# Changing a nanobody against a DUF559 domain-containing protein

The target, a DUF559 domain-containing protein from Actinomycetota: MSALRRRDNVPELAVRRRLHARGLRYRVTWPVPGQRRRTIDIAFTRARVAVYIDGCFWHGCPLHGTMPRSNTAWWEAKLSANRARDASVTSQLEELGWTVMRFWEHESPDAVAERIYAVVCAPAM

The starting nanobody, numbered sequentially: QLQLVESGGGLVQPGGSLRLSCEASGFTVSRKLMYWYRQAPGKQRELVAFILPQGRTYYADSVKGRFTISRDNAKNTVYLQMNSLRPEDTAIYYCAKNILVGGGQEQYWGKGTPVTVSS

Predicted structure:
């Protein structure tokens, strides 16, 4: 039970519920091609759309991110490394033909799901 | 250095046509989700169209069947062909792409190109 819910991400689940209610099928925690230790939060494998819902603390949200008072240099390095990793993963996915969308956990799940739906369901020309 | 430069706007009569261009530098348009937005005076910016790396496209209901988004990868340029123009299409048109900001994304915008549809 706990292994299947290793990351109880309420904002991600809220977005996923809305995507599911719209009839979309997706994979969760999907491996990034060529990176063994990196995953996509919500993956649409046929449409090649990769979606991330980023936690405000761990990803340095401008509105809600806070710098811990102790060990400030360590925390700055940690946030910088997370940002560099996010950029690297995004670039690699885009080179493989994926469209990458990233959202903050504080964004409205209705608005996020609407934007994802528009991209995933965009018709072929 | 990232740059988006829109051009091709102008004054046109109702029923006329314009082709907007968005020339990109600092990245390759073929690998990005690229957008056109517009903003009429006193209104919020609204999505007009977008194109995915695979070539799939989206159009707002108000422009479906009249506007076509496309790109020329050799010129690193995105286009918006606007046909059967109406006065309500009057707006400043912006090309946009997503950029990463602290783990989330924001949209980077060009300066815009004004379009006026009037008799």
């Amino acid at each position: 039970m706990s292994a299947l819910r290793r990351r109880d991400n309420v904002p991600e689940l809220a977005v996923r519920r809305r995507l599911h209610a719209r009839g979309l099928r997706y994979r969760v925690t999907w491996p990034v091609p060529g990176q063994r230790r990196r995953t996509i939060d919500i993956a649409f494998t046929r449409a090649r759309v990769a979606v991330y819902i980023d936690g405000c603390f761990w990803h340095g949200c401008p509105l809600h991110g806070t710098m811990p008072r102790s060990n400030t240099a360590w925390w700055e390095a940690k946030l910088s490394a997370n940002r560099a990793r996010d950029a690297s993963v995004t670039s690699q996915l885009e080179e493989l033909g994926w469209t990458v969308m990233r959202f903050w956990e504080h964004e409205s799940p209705d608005a996020v799901a609407e934007r994802i739906y528009a991209v995933v369901c965009a018709p072929a020309m | 250095q990232l740059q988006l430069v829109e051009s091709g706007g102008g004054l046109v009569q109702p029923g006329g046509s314009l082709r907007l261009s968005c020339e990109a530098s600092g990245f390759t348009v073929s690998r990005k989700l690229m957008y056109w937005y517009r903003q009429a005076p006193g209104k919020q910016r609204e999505l007009v169209a977008f194109i995915l790396p695979q070539g799939r496209t989206y159009y707002a209901d108000s422009v479906k069947g009249r506007f076509t988004i496309s790109r020329d990868n050799a010129k690193n340029t995105v286009y918006l062909q606007m046909n059967s123009l109406r006065p309500e299409d009057t707006a400043i048109y912006y090309c946009a792409k997503n950029i990463l900001v602290g783990g989330g994304q924001e949209q980077y915008w060009g300066k815009g190109t004004p379009v006026t549809v009037s008799s």

All structures and binding effects here are predictions, not measurements.

## Gly103 to Tyr

What does Gly103 to Tyr do in the binder's CDR3 loop? The design ranks worse. Glycine's backbone hydrogen-bonds to target Arg102, and a ring may crowd that approach, but the variant has no reliable pose to inspect.

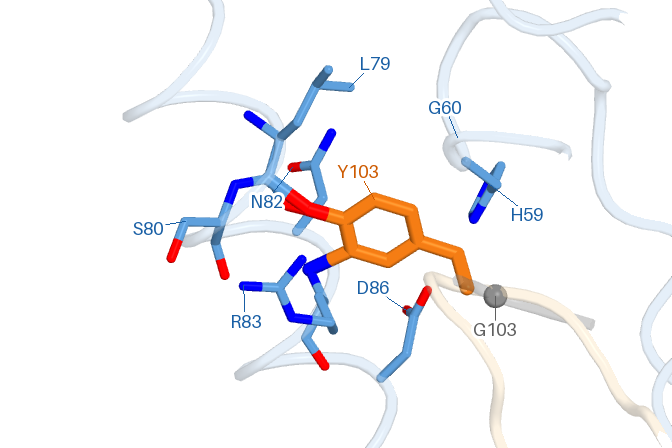
Gly103 to Tyr near target His59 and Arg83, with old side chains gray, new ones orange and target residues blue. The close-ups each come from a single predicted structure, whose polar contacts are dashed; the description keeps to bonds found in a majority of the models.

## Lys32 to Gln, Leu52 to Asn

How do Lys32 to Gln in CDR1 and Leu52 to Asn in CDR2 fare together? By the model, binding is less likely. Lysine forms a salt bridge with target Glu94, and leucine rests against target Val119. Losing either the charge or the hydrophobic contact could matter, though the new placement is uncertain.

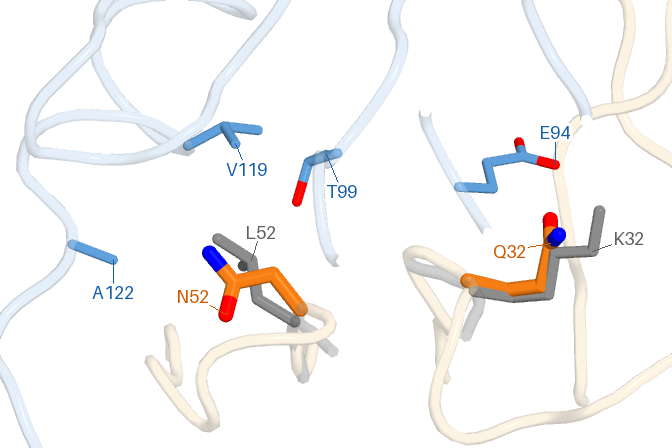
Lys32 to Gln and Leu52 to Asn near target Glu94 and Val119.

## Phe50 to Ala, Gly102 to Val

What about Phe50 to Ala in CDR2 with Gly102 to Val in CDR3? This design ranks far worse and has no dependable pose. Alanine probably cannot replace a ring covering target Ala118, Val119 and Ala122, while valine adds bulk where glycine only grazes the target. Either could be responsible.

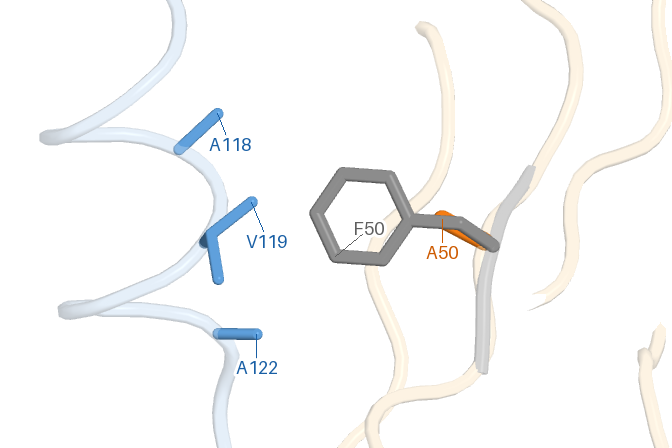
Phe50 to Ala, overlaid on the parent's pose, near target Ala118, Val119 and Ala122.

## Gly55 to Met, Thr57 to Val

How does CDR2 take Gly55 to Met and Thr57 to Val? The modelled interaction gets stronger, and this becomes the parent sequence.

Where glycine hardly reaches target Met125, methionine packs against it and adds a hydrogen bond between backbones. Valine keeps threonine's backbone bond to target Pro123 and its contact with Met125. Together they may give the target's tail a more hydrophobic resting place, though their contributions cannot be separated.

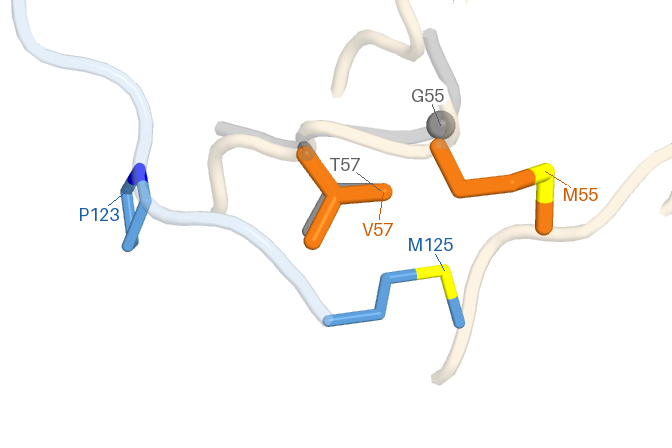
Gly55 to Met and Thr57 to Val beside target Pro123 and Met125.

## Val57 to Ile, Gly103 to Tyr

What follows from Val57 to Ile with Gly103 to Tyr? The pair ranks worse than the new parent. Isoleucine preserves valine's contacts, but tyrosine gives up glycine's backbone bonds to target His59 and Arg102 and only brushes the surface. That points to the tyrosine, which also hurts alone in the starting sequence.

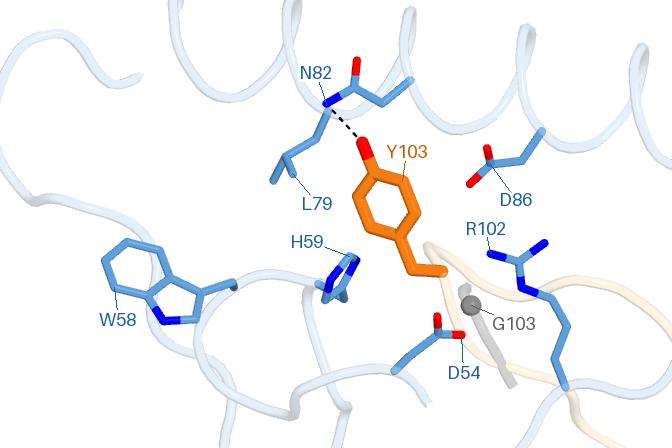
Gly103 to Tyr near target His59, Leu79 and Arg102.

## Gln54 to Asn

Does Gln54 to Asn suit CDR2? It makes the design less likely to bind, by the model. Glutamine hydrogen-bonds to the backbone of target Gly97, and asparagine, one carbon shorter, apparently cannot reach. The binder's neighbouring Met55 also loses its backbone bond to target Met125.

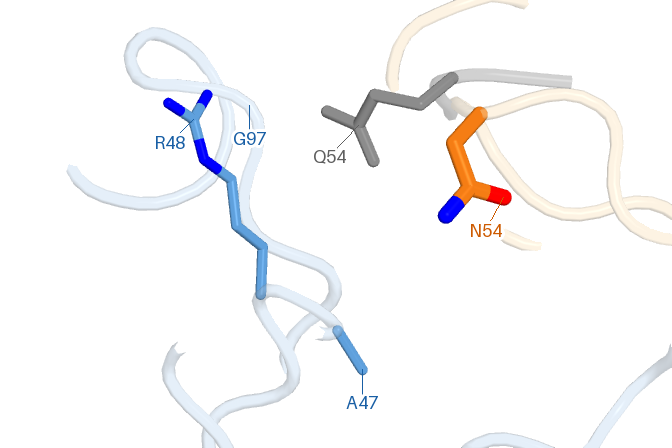
Gln54 to Asn near target Ala47, Arg48 and Gly97.

## Leu33 to Val, Pro53 to Leu

What happens with Leu33 to Val in CDR1 and Pro53 to Leu in CDR2? The modelled interaction gets much weaker. Binder Leu33 lies against target Thr99 and Val119, while the proline skims the surface. Valine may be too short, or the proline may shape its loop. Without a trustworthy pose, both remain guesses.

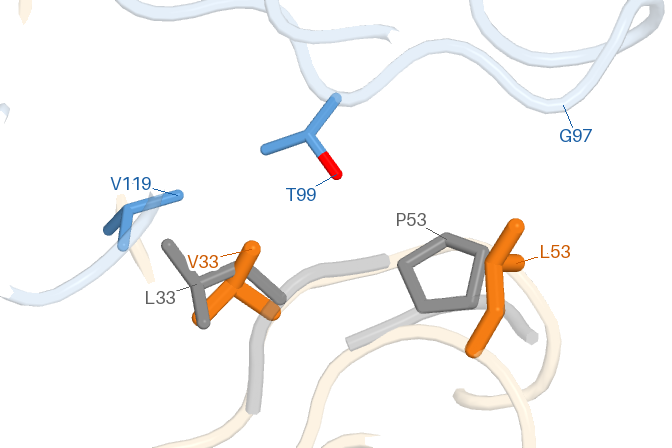
Leu33 to Val and Pro53 to Leu near target Gly97, Thr99 and Val119.

## Asn98 to Asp

Does Asn98 to Asp suit CDR3? The design ranks better, and the change is carried forward.

Asparagine has no lasting target contact. Aspartate is about the same size but negatively charged, and it forms a salt bridge with Arg115 on a target helix. Binder Tyr35 gains a hydrogen bond to the same arginine, suggesting that the charge holds this flexible side chain in place. Packing elsewhere shows both gains and losses.

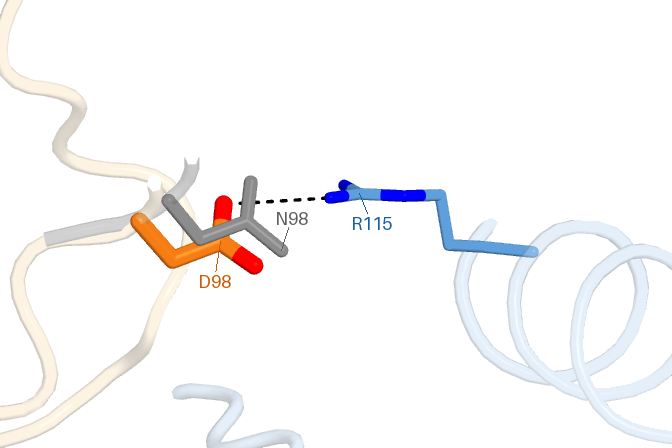
Asn98 to Asp beside target Arg115.

## Leu100 to Tyr

What does Leu100 to Tyr do in the same loop? By the model, this design is more likely to bind, so it becomes the parent sequence.

Leucine touches target Val100 and Arg102. Tyrosine keeps the Arg102 contact, packs against target Arg83 and Asp86, and hydrogen-bonds to Asp86. A flat ring with a polar tip plausibly fits this charged patch better than a purely hydrophobic side chain. Nearby, binder Gly104 and Gln105 gain hydrogen bonds to target Asp54 and Val100, respectively.

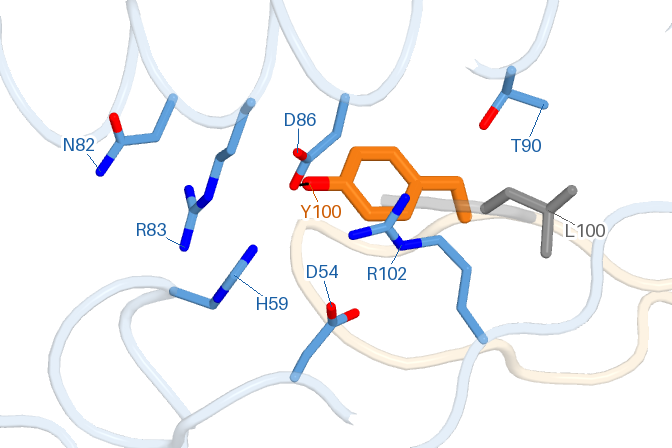
Leu100 to Tyr among target Arg83, Asp86 and Arg102.

## Tyr35 to Trp

How does Tyr35 to Trp fare in CDR1? It ranks far worse. Tryptophan leans on target Arg115 instead of hydrogen-bonding to it, and binder Asp98 loses its salt bridge. The larger ring seems to disturb the arginine, and a new bond to it from binder Tyr37 does not compensate.

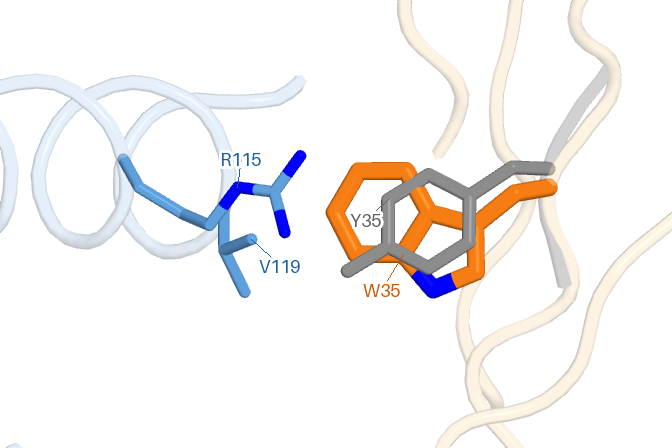
Tyr35 to Trp near target Arg115 and Val119.

## Met55 to Gly, Gly104 to Tyr

What comes of Met55 to Gly with Gly104 to Tyr? Predicted binding becomes far less likely, and the pose is unresolved. One change removes the side chain lying on target Met125. The other adds a ring where glycine's backbone bonds to target Asp54. Either could account for the drop.

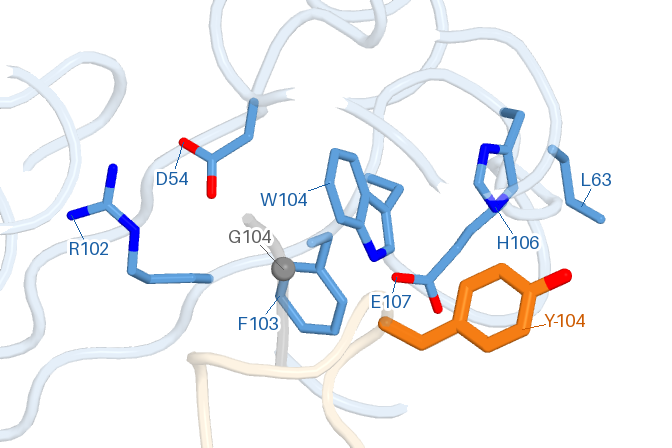
Gly104 to Tyr, overlaid on the parent's pose, near target Asp54 and Trp104.

## Gln54 to Asn in the current parent

How does Gln54 to Asn behave with binder Asp98 and Tyr100 present? Here it ranks far worse. The bonds to target Gly97 and Met125 vanish again, along with binder Arg56's bond to target Ala47. Glutamine's reach may help position its CDR2 neighbours.

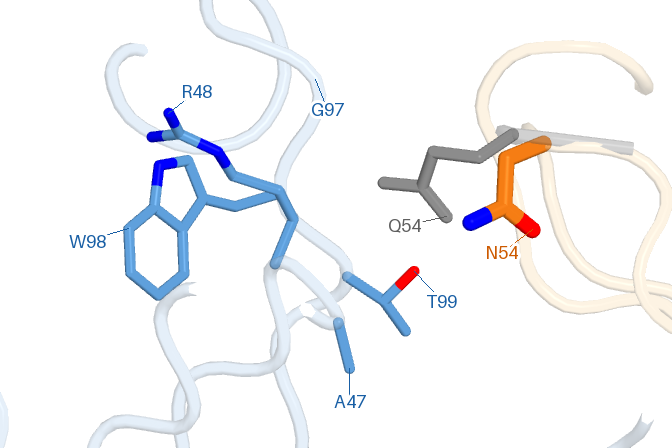
Gln54 to Asn near target Ala47, Gly97 and Thr99.

## Arg31 to Tyr, Arg56 to Lys

What about Arg31 to Tyr in CDR1 and Arg56 to Lys in CDR2? The modelled interaction weakens sharply, leaving no reliable pose. In the parent, Arg31 forms a salt bridge with target Glu95, and Arg56 bonds to the backbones of target Ala47, Val119, Val120 and Ala122. Tyrosine lacks the charge and lysine the branched tip, so both may contribute.

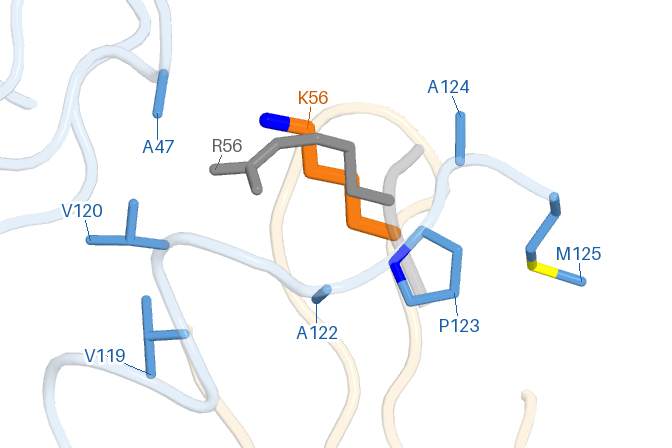
Arg56 to Lys near target Ala47, Val120 and Ala122.

## Gly102 to Ala, Gly103 to Ala

How does CDR3 take Gly102 to Ala and Gly103 to Ala? The design ranks worse. Binder Ala102 settles against target Trp104, but position 103 loses its backbone bond to that residue, and binder Tyr100 parts from target Arg83. Even methyl groups may alter this loop's shape.

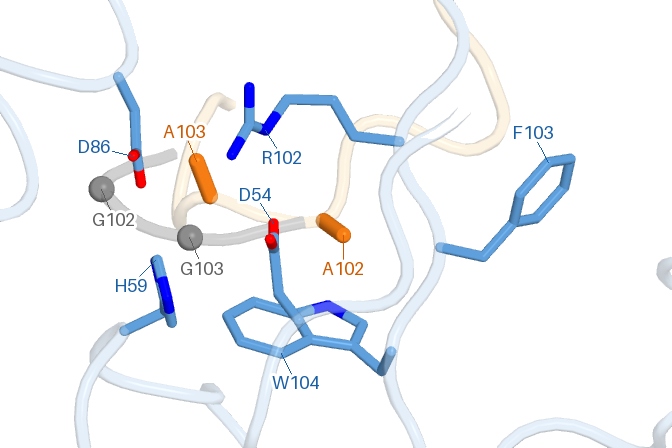
Gly102 to Ala and Gly103 to Ala near target His59 and Trp104, with the parent overlaid on the new pose.

## Gln54 to Asn, Tyr100 to Pro

What happens when Gln54 to Asn accompanies Tyr100 to Pro? The model finds binding much less likely. Proline keeps none of tyrosine's contacts with target Arg83, Asp86 and Arg102, and the CDR2 losses recur. Asparagine alone already causes a large drop, so proline's share is unclear.

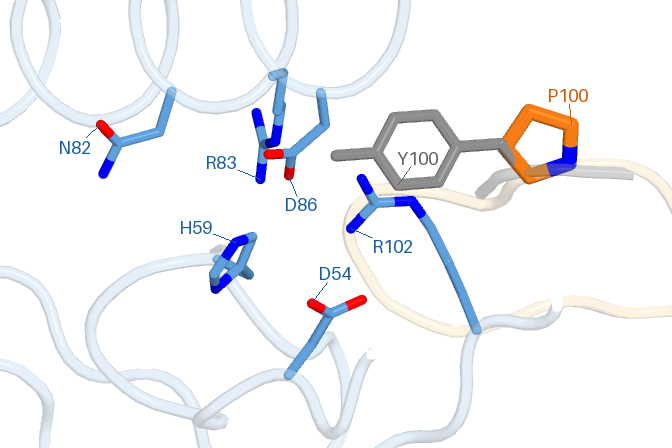
Tyr100 to Pro near target Arg83, Asp86 and Arg102.

## Arg56 to Lys

What does Arg56 to Lys do alone? It ranks far worse. Lysine still touches target Ala122 and Pro123 but makes none of arginine's bonds to the target backbone. Positive charge seems insufficient without arginine's broad fan of hydrogen-bond donors.

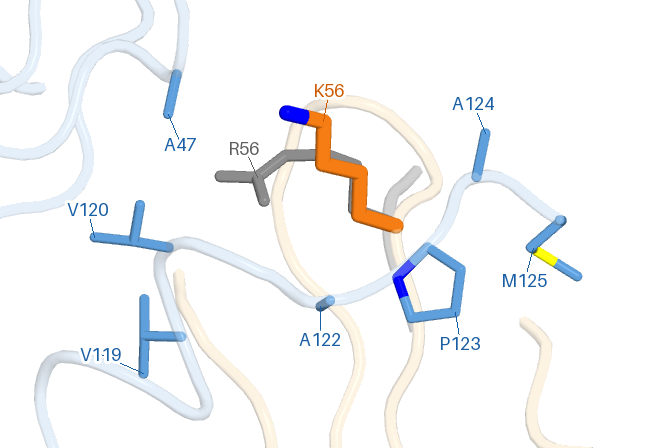
Arg56 to Lys beside target Ala47, Ala122 and Pro123.

## Gly102 to Phe

Does Gly102 to Phe suit CDR3? The modelled interaction gets far weaker. Glycine only grazes target Arg83, whereas phenylalanine packs against it. Binder Tyr100 loses both that contact and its bond to target Asp86, suggesting that the rings compete for one patch.

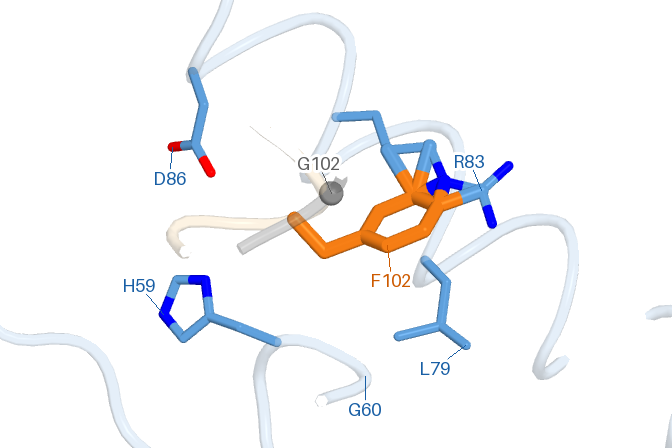
Gly102 to Phe near target His59, Arg83 and Asp86.

## What this target wants

The best design carries Gly55 to Met, Thr57 to Val, Asn98 to Asp and Leu100 to Tyr, and ranks far better than the start, with a confidently predicted interface.

Its sequence: QLQLVESGGGLVQPGGSLRLSCEASGFTVSRKLMYWYRQAPGKQRELVAFILPQMRVYYADSVKGRFTISRDNAKNTVYLQMNSLRPEDTAIYYCAKDIYVGGGQEQYWGKGTPVTVSS

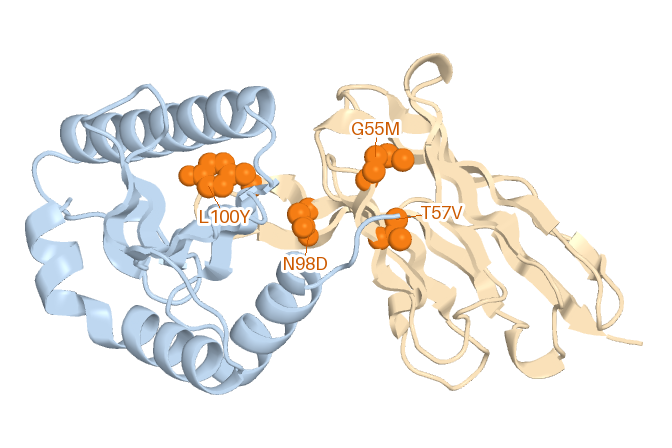
The final complex, with the target pale blue, the binder pale orange and the changed side chains as orange spheres.

The predictions favor a CDR2 that holds the target's tail, with Arg56 bonding to its backbone and the hydrophobic Met55 and Val57 pair against target Met125. Binder position 54 appears to need glutamine's length. They also favor binder Asp98 and Tyr35 around target Arg115, and binder Tyr100 against target Arg83 and Asp86.

On less direct evidence, from paired changes, they favor keeping the binder's positive Arg31 and Lys32 opposite target Glu95 and Glu94, and its hydrophobic Leu33, Phe50 and Leu52 around target Thr99 and Val119.

In the binder, the predictions argue against adding side chains to glycines 102 to 104, and against look-alike replacements that give up hydrogen bonds: tryptophan at 35, asparagine at 54 and lysine at 56.